# Mutating a helical minibinder against a Treponema phospholipase C/D domain-containing protein

This site posed a mixed chemical problem: charged side chains, aromatic rings, hydrophobic patches and exposed loop backbone lay close together. A binder had to cover the nonpolar surface while replacing the hydrogen bonds that polar groups would otherwise make with water.

The target was a phospholipase C/D domain-containing protein from Treponema: MPDKISHILISKKYLEKINDIKGKEYFYYGAIYPDLYDLSKKEEYYKSHFIQKGSGYNSKLLKNFIKKHSYAPPSFLKGVDFHIFTDHFVSKNLNKYYSFYTEIKNKTDIELSKILSDYALYHCRNEKIIPVILKEENDEQIQSSFYEFEKYRKTDIGDISSVNNNYLEFIDEIIDKYLKQNLN

The starting design was a 67-residue minibinder: GLSPQERAEAAVLAEQRREADRLMREFLRLRAKYKGDEGKVDEAFYDYDYDAKKLKKRSEKKLEALQ

In silico complex, binder last:
């Protein structure tokens, strides 16, 4: 599934296609924000992805989150929305998401995801990201996770030669579907 | 041959592979079980996603410790 840096690449392509976004750096923070939650607490991961245990994703929880934090930069809130949309699109199109690799036999989802993560790191390691502080959230843990992600952006990149144009085409599909959804 | 360090790293990656396969099989089982209940399928997906991220982080720490 897309990790934080892959969400940044997908967001970068989105912002390029709409040819500008005020607060680009806040959009990027929104695009990774749901994944900044503490991995030792699955309940927090459900909350950050707007999952109601036993019922699944609940769009009302996302709408309430946006309303509750309306003081935050609009681009940050849009980034959160785009993250959730991207996750859902990928989950429904998993085979297509990994079509960048011509031989997926004997590769796990984690192994394939790492190749895509290294590809995203190559393209996005220097993108500026500005954190947003949200009232009544566990800001210390979230900031610690963000610090760890910024350290990760400085790490070495593995072999990305297997990534082909199918991945970029899939990213375009995400973006086109998102734009179409928002036209009405 | 592989050096002792390379063999230790391969062992960490082989364990990650086995664990990742188990997690994906469980997700696919749950997706089939809950076919038509989009909410429960979404929950199973995020259960998988969480567990996969935790597994990846643990494996990375083990590899780092071998350096």
């Amino acid at each position: 599934m897309p990790d934080k840096i892959s969400h940044i690449l997908i967001s970068k392509k989105y912002l390029e296609k709409i040819n500008d976004i005020k607060g680009k750096e806040y959009f990027y923070y929104g695009a990774i924000y749901p994944d900044l939650y503490d991995l030792s607490k699955k309940e927090e991961y459900y909350k950050s992805h707007f999952i109601q245990k036993g019922s699944g994703y609940n769009s009302k929880l996302l709408k309430n989150f946006i309303k509750k934090h309306s003081y935050a930069p609009p681009s940050f809130l849009k980034g959160v929305d785009f993250h959730i949309f991207t996750d859902h699109f990928v989950s429904k199109n998993l085979n297509k998401y990994y079509s960048f690799y011509t031989e997926i036999k004997n590769k796990t989802d984690i192994e394939l995801s790492k190749i895509l993560s290294d590809y995203a790191l190559y393209h996005c390691r220097n993108e500026k990201i500005i954190p947003v502080i949200l009232k009544e959230e566990n800001d210390e843990q979230i900031q610690s996770s963000f610090y760890e992600f910024e350290k990760y952006r400085k790490t070495d990149i593995g072999d990305i030669s297997s990534v082909n144009n199918n991945y970029l085409e899939f990213i375009d599909e995400i973006i086109d579907k998102y734009l179409k959804q928002n036209l009405n | 041959g592989l050096s002792p360090q390379e063999r230790a790293e391969a062992a960490v990656l082989a364990e990650q592979r086995r664990e990742a396969d188990r997690l994906m099989r469980e997700f696919l089982r749950l997706r089939a079980k809950y076919k038509g209940d989009e909410g429960k399928v979404d929950e199973a997906f995020y259960d998988y996603d969480y567990d996969a991220k935790k597994l990846k982080k643990r494996s990375e720490k083990k590899l780092e410790a071998l350096q």

All structures and outcomes here were computed predictions, not laboratory measurements. Each variant was built on and compared with the parent sequence, meaning the best design up to that point. Mutations always refer to the binder.

## K57S

K57S pushed predicted binding downward. On helix 2, the lysine had only grazed target L39, and serine made no stable contact. Helix 1 also shifted its contacts: binder R17 lost its salt bridge to target E111 and binder A20 left target T108 and I110, while binder L13 and Q16 gained contacts nearby. The cost may therefore have been indirect.

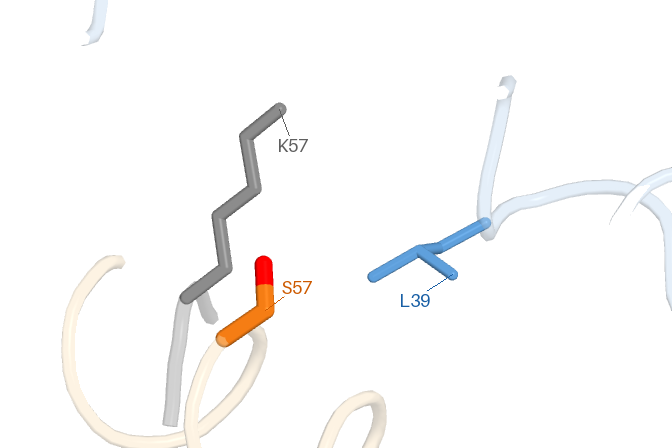
K57S beside target L39, with the old side chain gray, the new one orange and target residues blue. Throughout, dashed lines are the polar contacts of just the one model drawn; some don't hold up in repeat predictions, and the text doesn't count them.

## E43S

Predicted affinity after E43S stood far below that of the parent sequence. The helix 2 glutamate had rested against target Y46, I51 and K53 and hydrogen-bonded to the backbone of target G54. The variant could not be placed reliably, perhaps because serine was too short to reach that loop.

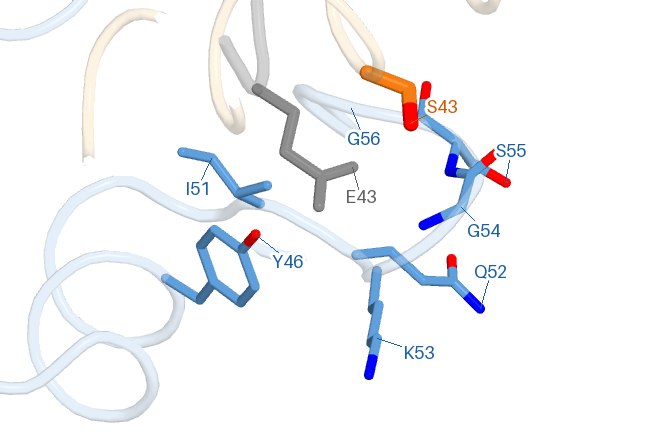
E43S with target Y46 and residues I51 through G56.

## G39T/D47I

Against the parent sequence, G39T/D47I was predicted to underperform badly, and no dependable complex emerged. On helix 2, G39 had brushed target S55, G56 and Y57, while D47 had made a salt bridge to target K42 and a hydrogen bond to target Y46. Crowding the loop or removing the carboxylate could each have been responsible.

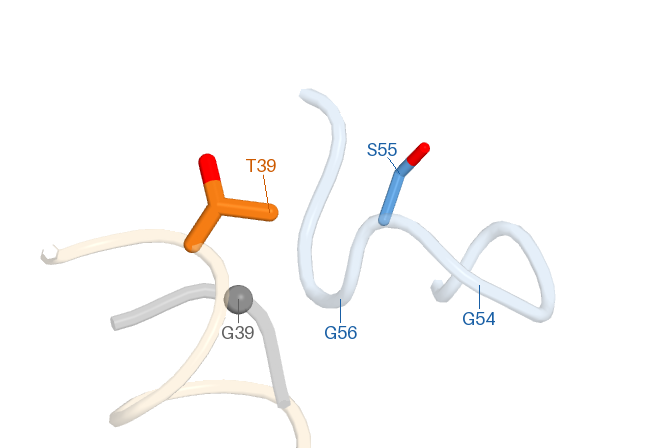
G39T beside target G54, S55 and G56.

## K57H

With K57H, predicted binding improved, and this variant became the parent sequence. Histidine skimmed target L39 just as lysine had, so the contacts did not explain the gain.

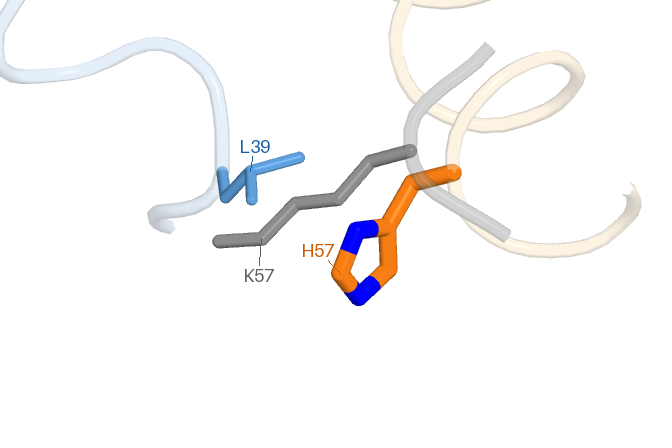
K57H beside target L39.

## Y46F

What Y46F did was sharply reduce predicted binding. This helix 2 tyrosine had nestled among target Y45, H49, I51, D87 and H88, hydrogen-bonding to D87. Phenylalanine kept target Y45, I51 and H88 but lost H49 and D87, and binder Y48 left target M1. Since only the hydroxyl was removed, it probably anchored the ring in this partly polar pocket.

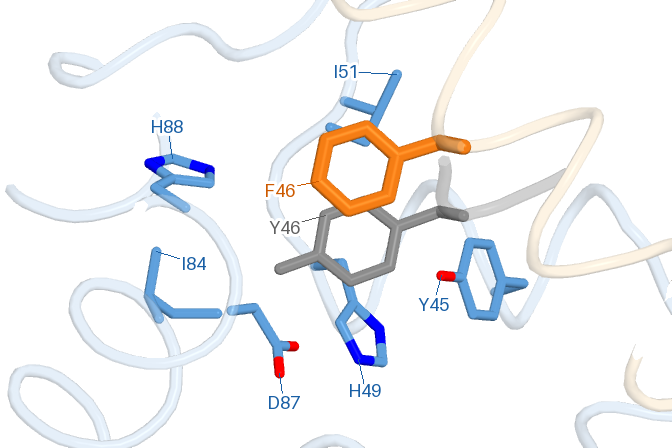
Y46F among target Y45, H49, I51, I84, D87 and H88.

## L55W

L55W drove modelled binding steeply downward. The helix 2 leucine had made a hydrophobic contact with target I110. With tryptophan the binder had no trustworthy placement, suggesting that the indole was too bulky here.

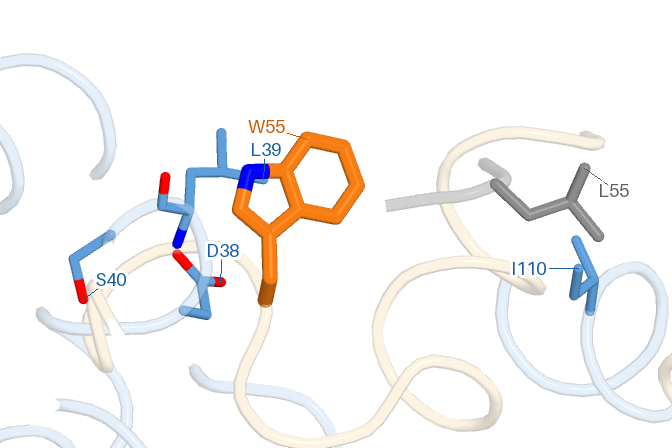
L55W overlaid on the parent pose, near target D38, L39, S40 and I110.

## E38D/D47E

Computed affinity after E38D/D47E fell far below the parent's, and the binding geometry became uncertain. On helix 2, E38 had lain against target K92, and D47 had paired with target K42 and Y46. Both mutations preserved charge, so side-chain length probably mattered, though neither was tested alone.

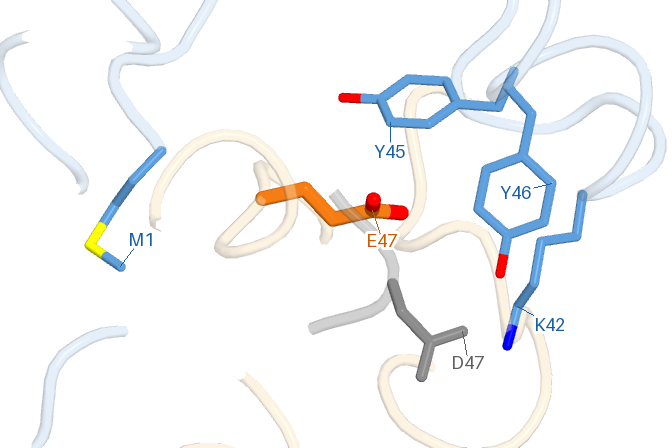
D47E overlaid on the parent pose, near target M1, K42, Y45 and Y46.

## D42E

Set against the parent sequence, D42E performed far worse in the prediction. The helix 2 aspartate had contacted target Y57 and H88, hydrogen-bonded to target S91 and formed a salt bridge with target K92. Glutamate only brushed target Y57 and K92. Its extra methylene apparently carried the carboxylate out of position.

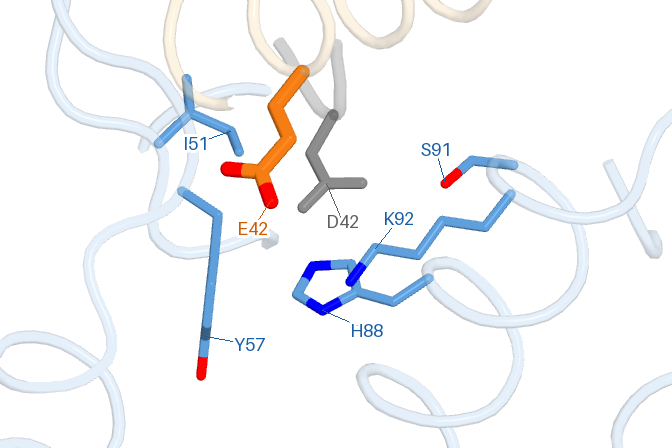
D42E among target I51, Y57, H88, S91 and K92.

## E43Q

With E43Q, modelled binding strengthened, and the mutation joined K57H in the parent sequence. Glutamate had hydrogen-bonded to the backbone of target G54 and G56. Glutamine kept those bonds and added others to target Y46 and the target S55 backbone, although packing against target I51 disappeared. An amide can donate as well as accept hydrogen bonds, which plausibly suited this loop.

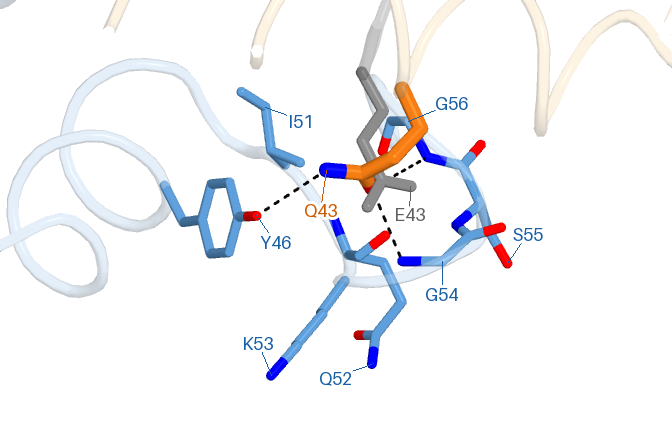
E43Q with target Y46 and residues I51 through G56.

## D42I

The effect of D42I was a large drop in predicted binding. In the new parent, the aspartate had leaned on target G56 and hydrogen-bonded to the backbone of target Y57. Isoleucine gave no reliable complex, possibly because its branched, nonpolar side chain could not supply that bond.

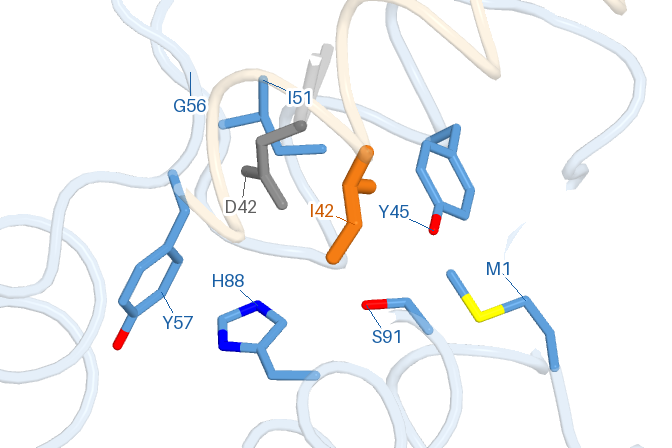
D42I with target residues including G56, Y57, H88 and S91.

## Y34H/D42E

Y34H/D42E moved expected binding downward. Binder position 34, on helix 1, had no persistent target contact before or after. Glutamate at 42 kept the backbone bond to target Y57 but traded packing against target G56 for H88. The loss agreed with the earlier D42E result, but its smaller size could not be credited to Y34H because the parent had also changed.

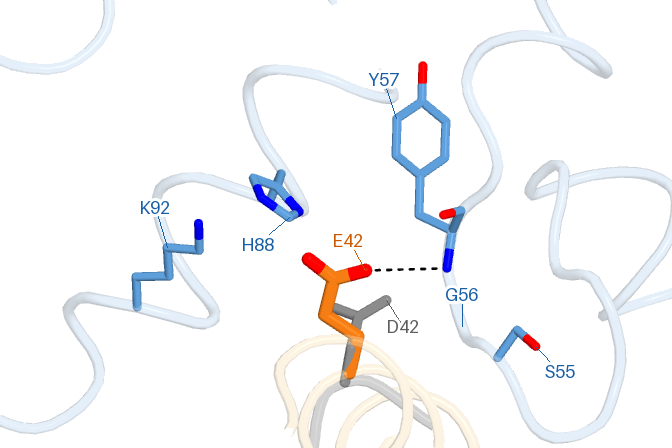
D42E near target S55, G56, Y57, H88 and K92.

## M24K/E60D

Predicted affinity after M24K/E60D stood above the parent's, and both mutations were carried forward. On helix 1, lysine retained methionine's packing against target D109 and added a salt bridge to it. Position 60, on helix 2, made no lasting target contact in either form.

Elsewhere, binder K53 left target L39 and bonded to the target P2 backbone, binder H57 settled against target L39, and binder K56 lost its salt bridge to target D3. The new charge pair was a plausible contributor, but no variant isolated it.

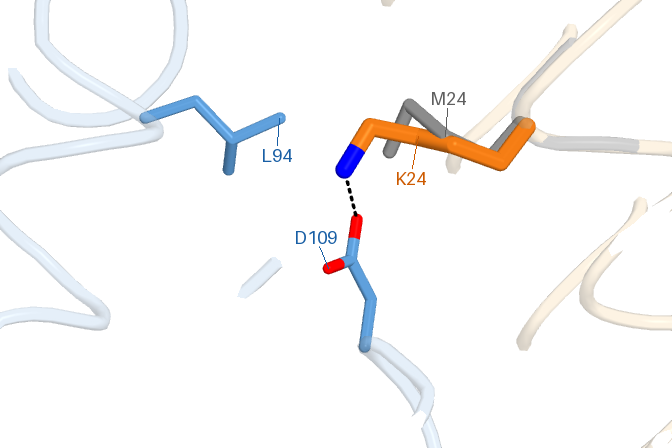
M24K beside target L94 and D109.

## L55R

Compared with the parent sequence, L55R was predicted to fall far short. Arginine gave up leucine's contact with target I110 and found no stable replacement. Binder A52 also left target I110, and binder K53 swapped its target P2 bond for contact with L39. Together with L55W, this suggested that the patch preferred a moderately sized aliphatic partner.

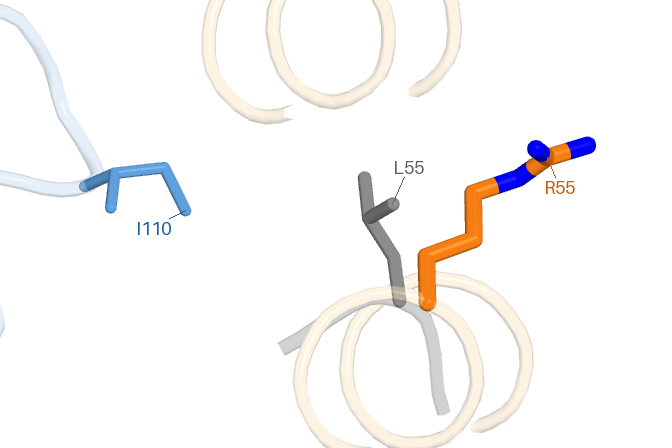
L55R beside target I110.

## A52L

With A52L, computed binding held roughly steady, and the parent kept alanine. The larger helix 2 side chain preserved contact with target I110 and also reached target M1, but binder K53 lost its bond to the target P2 backbone. These changes may have offset each other.

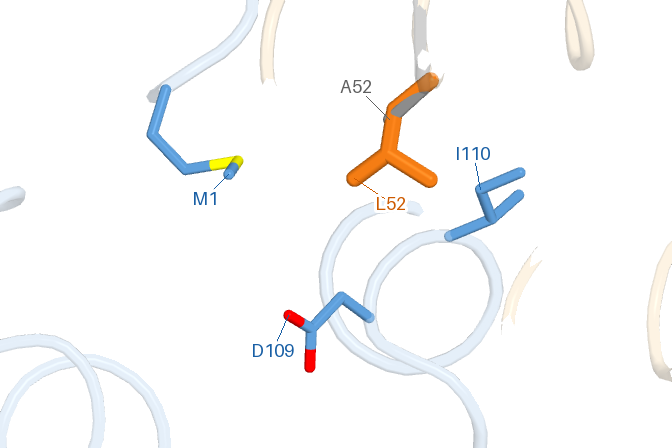
A52L near target M1, D109 and I110.

## D49Y

What D49Y did was reduce predicted binding. Both side chains at this helix 2 position lay against target M1 and Y45, but tyrosine hydrogen-bonded to the target P2 backbone instead of target Y45. Binder K53 lost its own bond to target P2, while binder F45 and H57 left target L94 and L39, respectively. The larger ring seemed to disturb more than it added.

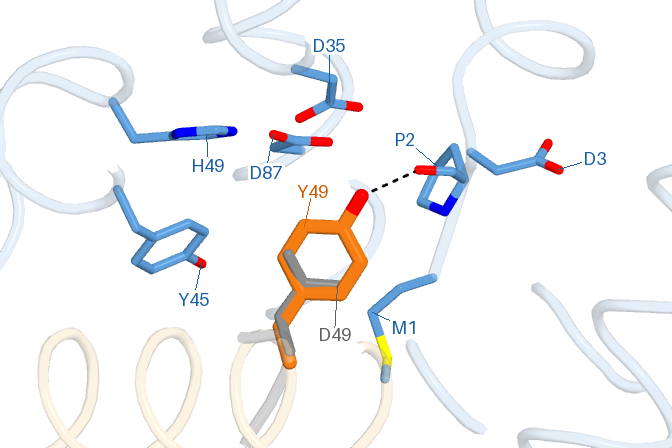
D49Y with target residues including M1, P2, D3 and Y45.

## Q43V/F45V

Q43V/F45V pushed modelled binding lower. Valine at 43 touched target G54 but lost all of glutamine's hydrogen bonds. At 45, also on helix 2, valine kept target M1 and S91 but no longer reached L94, which binder F27 now contacted. Either the missing amide or the missing ring could have contributed.

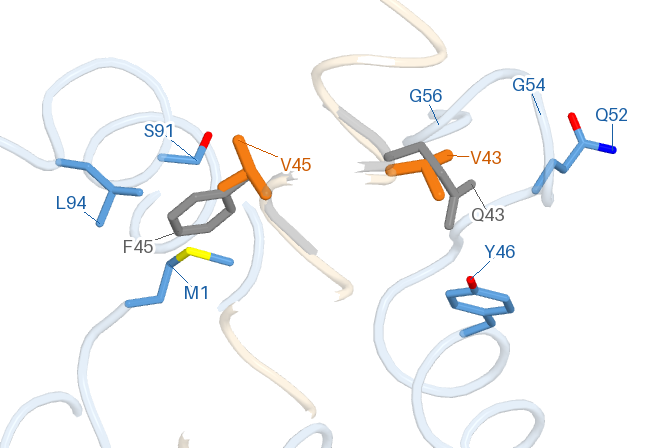
Q43V/F45V with target M1, Y46, Q52, G54, G56, S91 and L94.

## Q43E

Expected affinity after Q43E stood below the parent's. Glutamate retained hydrogen bonds to target Y46 and G54 but lost the one to the target G56 backbone, and binder contacts with target P2, L39 and L94 also lapsed. This reversal supported a preference for the neutral amide.

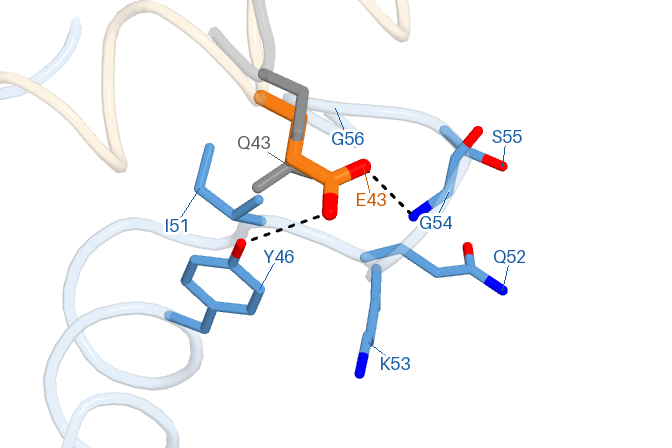
Q43E with target Y46 and residues I51 through G56.

## Q16I/A52L

Against the parent sequence, Q16I/A52L was predicted to underperform. Position 16, on helix 1, only grazed target I110 with either side chain. Leucine at 52 again added target M1, while binder K53 lost its target P2 bond and binder K56 left target I110. Because A52L alone had been about neutral, Q16I was the likelier liability, at least in this pairing, though its contacts did not show why.

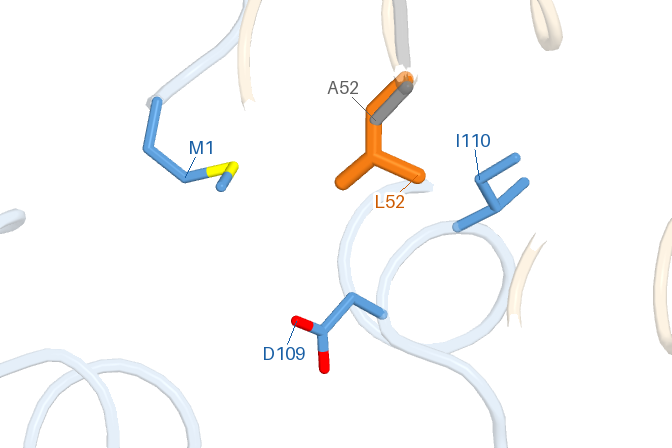
A52L near target M1, D109 and I110.

## The resulting design

The best design carried M24K/E43Q/K57H/E60D. It had a confidently modelled interface and was predicted to bind far better than the start.

Its sequence was: GLSPQERAEAAVLAEQRREADRLKREFLRLRAKYKGDEGKVDQAFYDYDYDAKKLKHRSDKKLEALQ

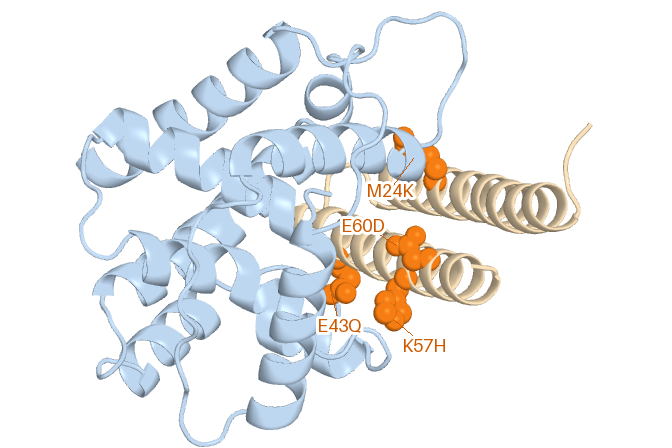
The final complex, with the target pale blue, the binder pale orange and side chains that differ from the start as orange spheres.

## What this target wanted from a binder

The predictions favored an interface carried by helix 2, with closely fitted polar groups. These were aspartate at 42 near target Y57, glutamine at 43 for the target G54–G56 backbone, and tyrosine at 46 with its hydroxyl near target D87 and H88. They also favored aspartate at 49 against target Y45 and leucine at 55 against target I110. Histidine was preferred at 57 for unclear reasons, and 52 accepted alanine or leucine.

Support for binder K24 opposite target D109, binder D47 opposite target K42, and binder F45 against target M1 and L94 came only from paired mutations and was less certain.

The predictions argued against lengthening 42 or making it nonpolar, shortening 43, removing the hydroxyl at 46, placing tyrosine at 49, or putting a large ring or positive charge at 55. Even conservative mutations could be costly, apparently because reach and hydrogen-bond geometry mattered alongside charge.